Changes to a minibinder against a putative transcriptional regulator

The target was a putative transcriptional regulator from the Rhizobium/Agrobacterium group.

Target sequence: MKDQELNLAIGQRLRSVRAARGVTQSELAAHIGVAFQQIQKYENGTNRLSVAVMLRLCDFMKVDAGWFINGIETEAGAGVEDEAAYLAREIERISDLKIRRDLTMLIHSLAATDVAN

Starting binder: SAMERLLDRLYSYSLMKYDEATRRIRAASEAGDPEALARLEALRAFYQGAMNKVEEIRESWRALQ

Folding the sequences together gives this model.
């Protein structure tokens, strides 16, 4: 895949998560410490997004560090079993019963919906 | 934290599926297939609900910290 195509795909992921979080380009620029136009260029794929900036974006917008990469490199993403094994281990460490139940129900509904669709 | 990483992964997965549904909605709309459009819109709404639920859980967990 050419660098231009990769930069565009990464930019689309940035726009997607920014919009999902309800963050404006100006707000994102302020938090990252870049000019407003730099965010526009990242989202349009005309400027390269450094790994350091990408990690800061993930931390600020509360998405997995792989968000910008996994969706681009494979349309299948990470294997369902690998993600499920990871999630099961993390859920077992949760002591609050309501939170543990809510997470379990959410994961079950996501799995059921994925199979049906 | 481990909880934050878990929530970030669930949010990211749900957003990926939301975006996929959005692309499928666009295609179904262009094809003039209203049955497919209705199903895909419901699917996208489900993943929006999943994202909302992740944030609800995050708020609940942070309140316990």
């Amino acid at each position: 895949m050419k660098d231009q195509e990769l930069n565009l795909a990464i930019g689309q992921r940035l726009r997607s998560v920014r919009a999902a979080r309800g963050v404006t380009q100006s707000e994102l620029a302020a938090h990252i410490g870049v000019a407003f136009q730099q965010i526009q260029k990242y989202e349009n794929g005309t400027n390269r997004l450094s790994v350091a900036v990408m990690l800061r974006l993930c931390d600020f917008m509360k998405v997995d560090a792989g968000w910008f990469i996994n969706g681009i490199e494979t349309e299948a993403g990470a294997g369902v079993e690998d993600e499920a094994a990871y999630l099961a281990r993390e859920i077992e460490r949760i002591s609050d019963l309501k939170i543990r139940r809510d997470l379990t129900m959410l994961i079950h509904s996501l799995a059921a919906t994925d199979v049906a669709n | 934290s481990a909880m934050e990483r878990l929530l970030d992964r669930l949010y990211s997965y749900s957003l990926m599926k939301y975006d996929e549904a959005t692309r499928r909605i666009r295609a179904a709309s262009e094809a003039g297939d209203p049955e497919a459009l209705a199903r895909l819109e419901a699917l996208r709404a489900f993943y929006q609900g999943a994202m909302n639920k992740v944030e609800e859980i995050r708020e609940s967990w942070r309140a316990l910290q």

Every structure and effect described here came from computer predictions of the interface, not from measurement.

1. The first variant made the change E55R in the binder's second helix, where E55 formed a salt bridge with target R21. With this change, predicted binding stayed put, so the starting design remained the parent, the best design so far. R55 only grazed target A19, but binder D8 took up a bridge to R21, perhaps offsetting the loss.

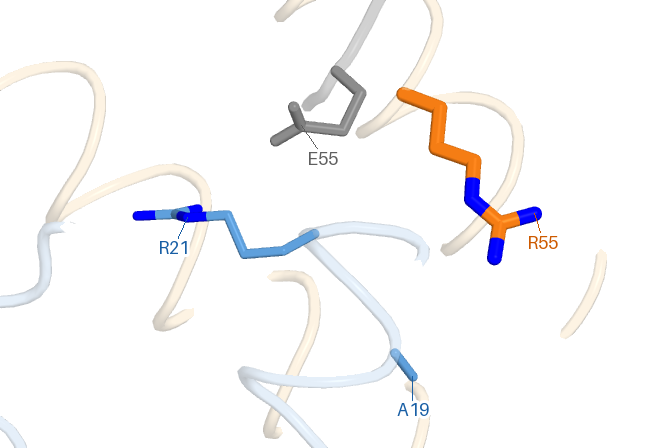
E55R with target A19 and R21, showing the old side chain in gray, the new in orange and target residues in blue. Throughout, dashed lines are the polar contacts of just the one model drawn; a bond that most other predictions lack is treated as absent in the text.

2. R9M+F46R altered both helices. Binder R9 had bridged to target D64 and E83 and touched Y86, while F46 lay against target S109, L110 and T113. Introducing the pair lowered predicted binding. No reliable pose emerged, and either the loss of salt bridges or a charge placed on a largely nonpolar patch could have been responsible.

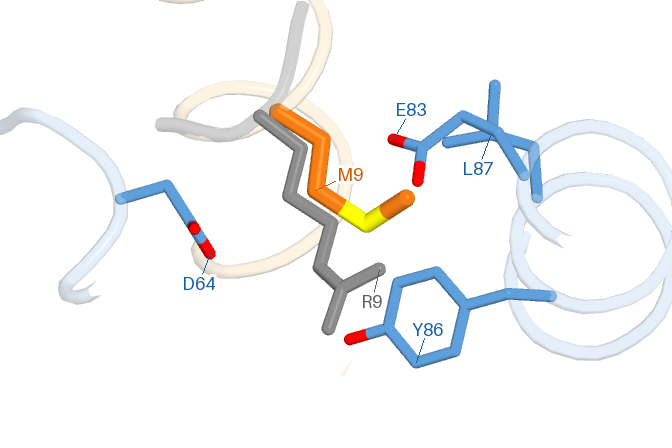
R9M, with the variant overlaid on the parent's pose, near target D64, E83, Y86 and L87.

3. Consider M16I, at a first-helix position that brushed target R13 and W67. It made little difference to predicted binding and was not kept. I16 settled against W67 while binder R9 lost contact with target Y86, possibly an even trade.

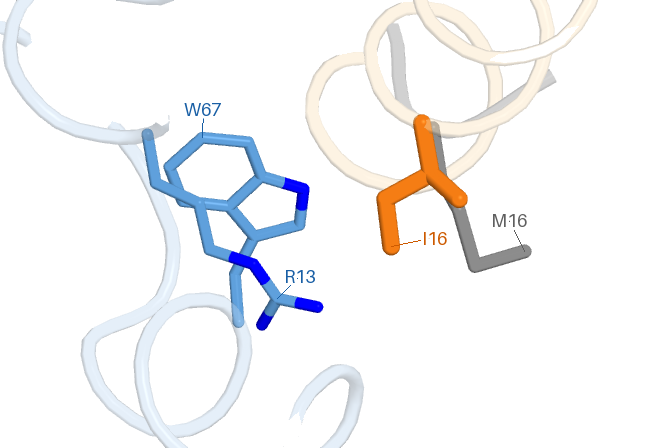
M16I beside target R13 and W67.

4. S60E replaced a second-helix serine that scarcely reached target I99. What came of it was an improvement in predicted binding, and this variant became the parent. E60 rested on I99 and formed a salt bridge with target K98. The longer, acidic side chain apparently gained more from these contacts than it paid for approaching the target's negative D102.

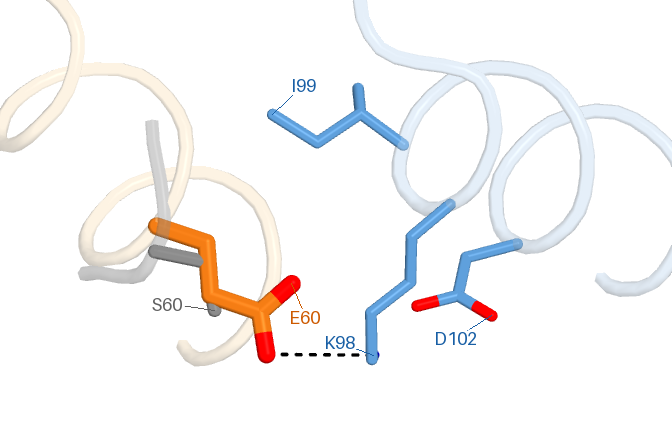
S60E with target K98, I99 and D102.

5. D8N swapped an acid for an amide where the first helix met target K62 and V63. In the prediction it came out ahead of the parent, and it was carried forward. N8 touched the same two residues, so the contacts did not explain the gain. Removing a negative charge near target D64 while keeping the side chain's shape may have helped.

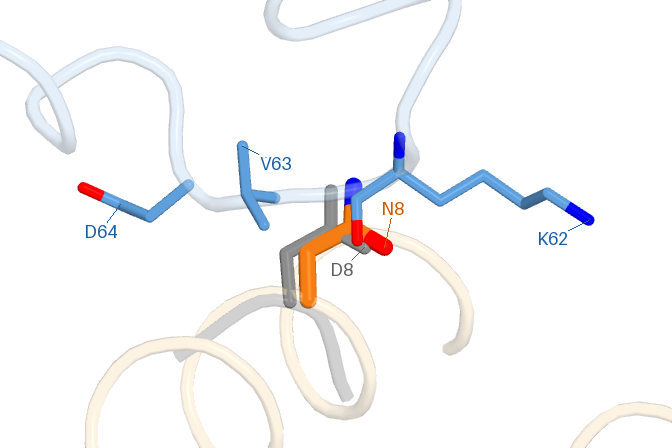
D8N near target K62, V63 and D64.

6. N8T+Y11D replaced the asparagine lying against target K62 and V63 and the tyrosine lying against target R21 and V63. With both changes made, predicted binding went down sharply. D11 bridged to R21, but T8 held no stable contact. The binder also lost E55's bridge to R21 and S12's hydrogen bond to the backbone of target D64. New contacts with target A20 seemingly could not compensate, though neither change could be singled out as the cause.

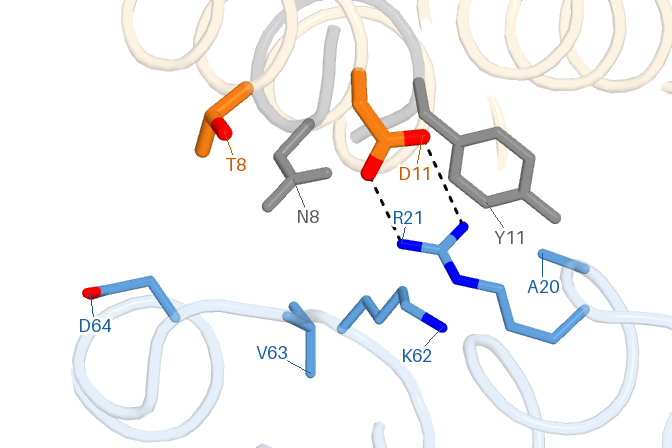
N8T+Y11D with target A20, R21, K62, V63 and D64.

7. E20Q+R62Y removed two binder charges: E20 had no consistent partner, and R62 sat near the similarly positive target K62. Introducing them raised predicted binding greatly, and both changes entered the parent. Q20 still had no stable contact, Y62 skimmed K62, and binder Y13 gained a contact with target V80. Relief of repulsion was a plausible reason, but neither change was tried alone.

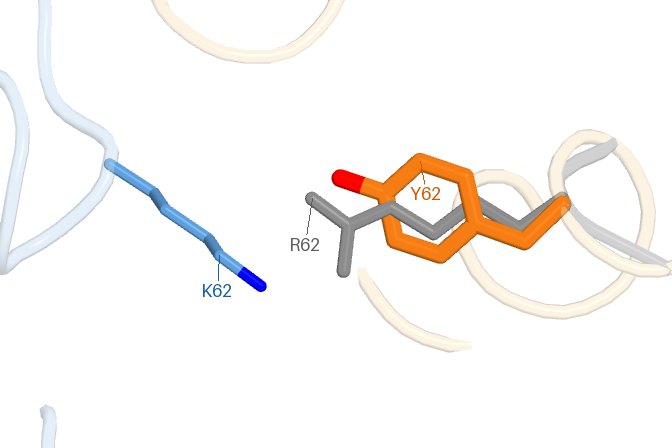
R62Y beside target K62.

8. Take R5K, at a first-helix arginine that lightly touched target Y86. It left predicted binding about the same, and the parent stood. Lysine kept both the charge and the glancing contact, which probably explained the tie.

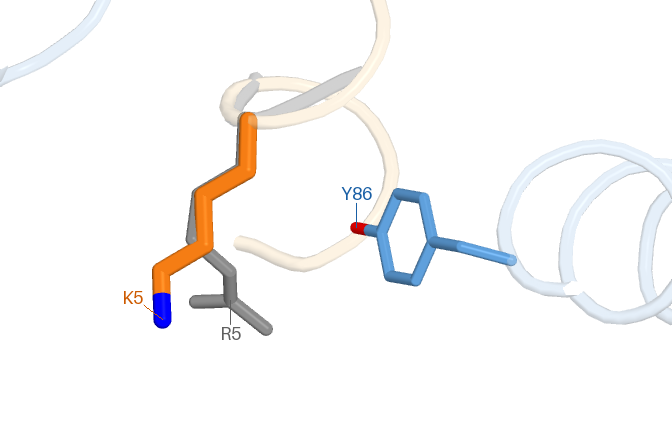
R5K beside target Y86.

9. A2V enlarged a residue near the binder's N terminus that just reached target E90. The result was no real shift in predicted binding, so alanine stayed. Valine also only grazed E90, suggesting that this position had little to grip. Elsewhere, binder E60 lost contact with target I99 at no evident cost.

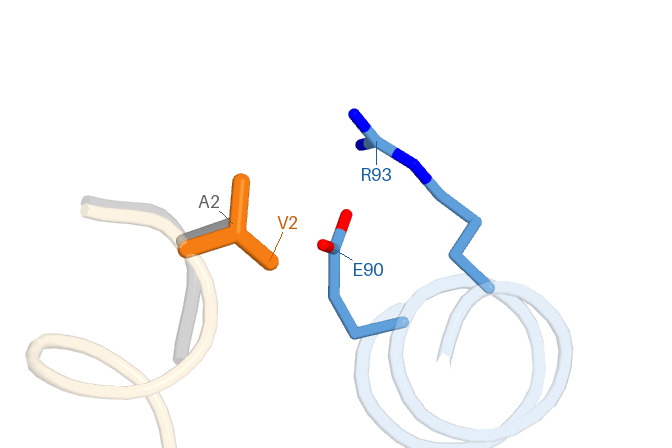
A2V near target E90 and R93.

10. N8Y+K53L replaced the binder's N8, which touched target K62 and V63, and its K53, which bridged to target D102. The variant was predicted to fall far behind the parent. It gave no dependable pose from which to read contacts. A bulky ring at position 8, the loss of the lysine's charge, or both might have been the cause.

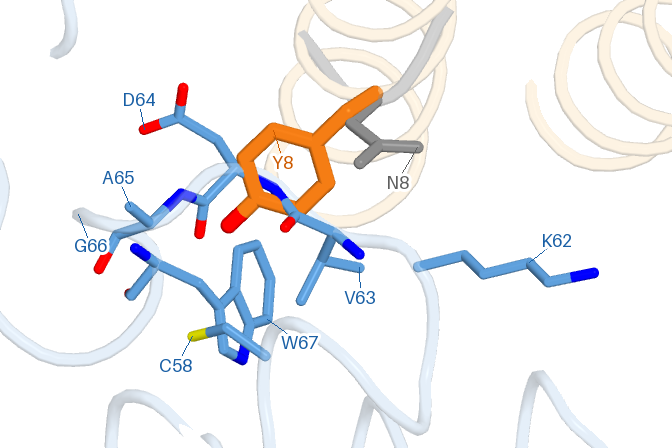
N8Y, with the variant overlaid on the parent's pose, near target C58 and K62 through W67.

11. S12F changed the first-helix serine that hydrogen-bonded to the backbone of target D64 and touched W67. Once it was made, modelled binding dropped steeply. F12 found no lasting contact and the binder shifted, parting its N8 from target K62 and V63 and its R9 from D64. The ring could not supply the hydrogen bond and was probably too large for the space.

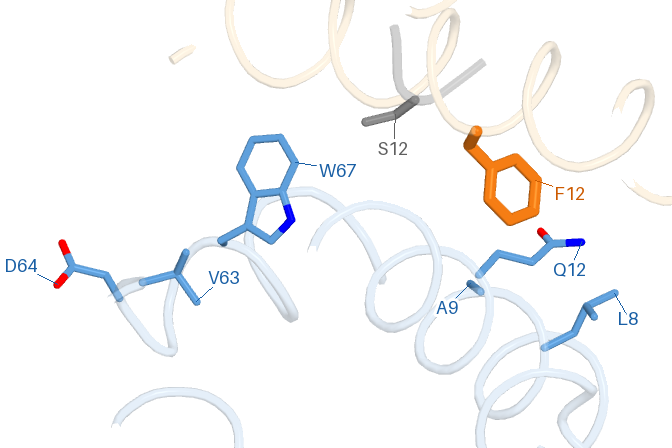
S12F among target L8, A9, Q12, V63, D64 and W67.

12. L64K replaced a leucine near the binder's C terminus that leaned on target D96. Introducing it left predicted binding essentially intact, and the parent was retained. K64 kept the contact and added a salt bridge to D96. Such a pair at a helix end may be too exposed to water to add much.

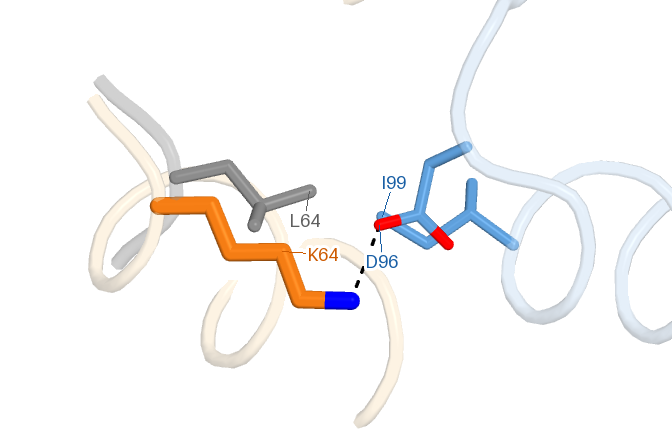
L64K with target D96 and I99.

13. Now consider N8S, which shortened the binder side chain resting on target K62 and V63. It hurt predicted binding badly. Yet S8 still touched V63 and made a hydrogen bond to the backbone of K62, while binder Y13 lost target V80. These contacts did not account for so large a drop, although asparagine's extra length may have filled the site better.

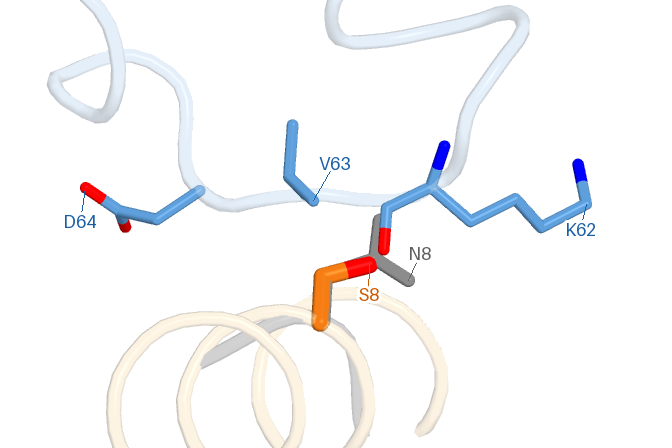
N8S near target K62, V63 and D64.

14. S12N put an amide in place of the binder hydroxyl that bonded to the target's D64 backbone beside W67. What followed was a large decline in predicted binding. N12 touched W67 but lacked the hydrogen bond, and binder N8 and R9 lost their packing along target K62 to D64. Since phenylalanine had fared similarly, the site seemed to need serine's small size and hydroxyl, with polarity alone being insufficient.

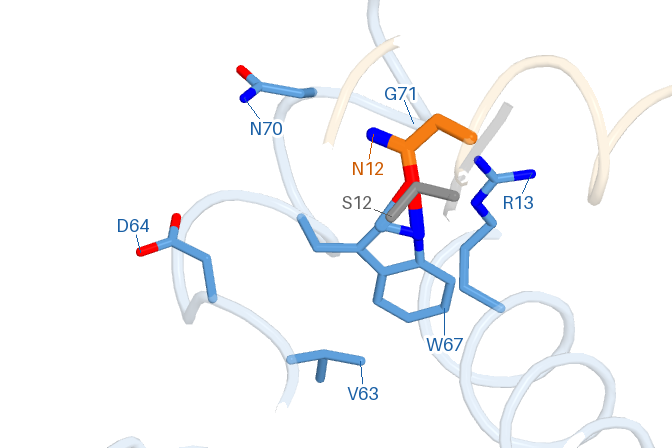
S12N among target R13, V63, D64, W67, N70 and G71.

15. L10A trimmed a first-helix leucine that sat against target I107. When modelled, it came out behind the parent. A10 made no stable contact, and the binder lost Y13's hydrogen bond to target D114 and K53's bridge to target D102. Alanine likely left a gap in the nonpolar packing that loosened other contacts.

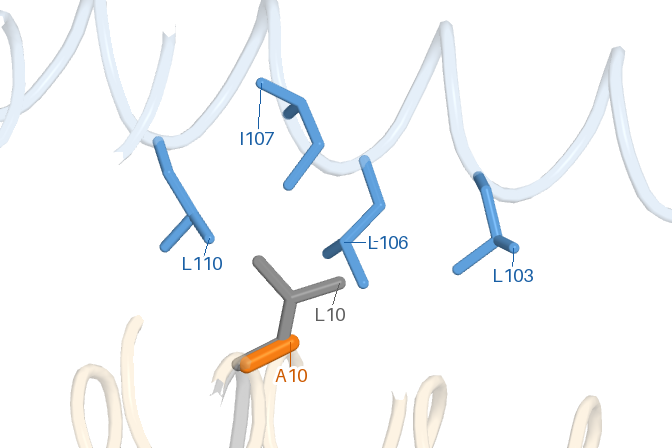
L10A with target L103, L106, I107 and L110.

16. R58M replaced a second-helix arginine that pressed against target K62, close to the positive charges of both K62 and R21. With this change, predicted binding went far down. M58 touched target W67 instead, and binder N8 and R9 lost their packing along target K62 to D64. Despite the nearby like charges, arginine may have helped seat the binder against that loop.

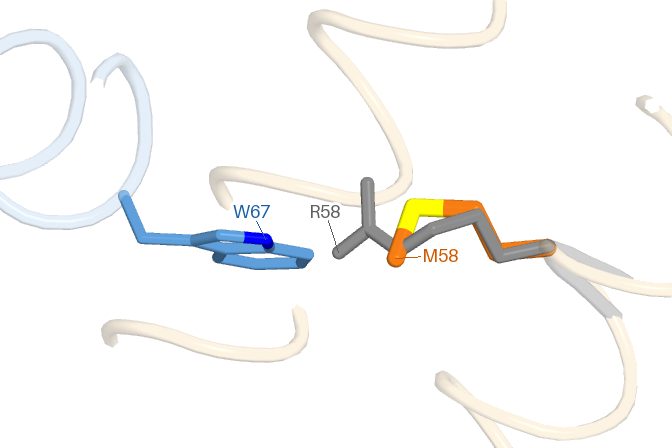
R58M, with the parent overlaid on the variant's pose, beside target W67.

The best design overall was variant 7, which carried D8N+E20Q+S60E+R62Y and was predicted to bind far better than the starting binder.

Final binder: SAMERLLNRLYSYSLMKYDQATRRIRAASEAGDPEALARLEALRAFYQGAMNKVEEIREEWYALQ

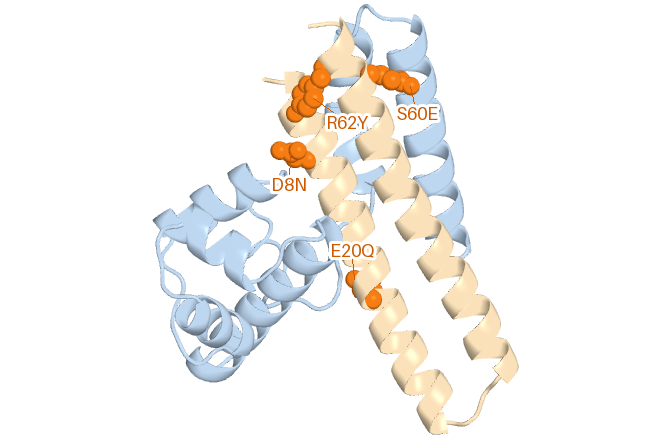
The final complex, with the target in pale blue, the binder in pale orange and side chains that differ from the start as orange spheres.

The predictions favored a close fit to the target's K62 to D64 loop, with asparagine at binder position 8, a small hydrogen-bonding serine at 12 and arginine at 58. They also favored a large nonpolar side chain at 10 against target I107, glutamate at 60 facing target K98, and the neutral pair Q20 and Y62. Binder R9 and K53 supplied salt bridges, and Y11 and F46 supplied aromatic packing. These four looked worth keeping, though each was changed only alongside another residue.

The changes tried at binder positions 2, 5, 16, 55 and 64 made little predicted difference. The predictions argued against enlarging position 12, shrinking 8 or 10, and assuming that a new polar contact or the removal of a like charge must help.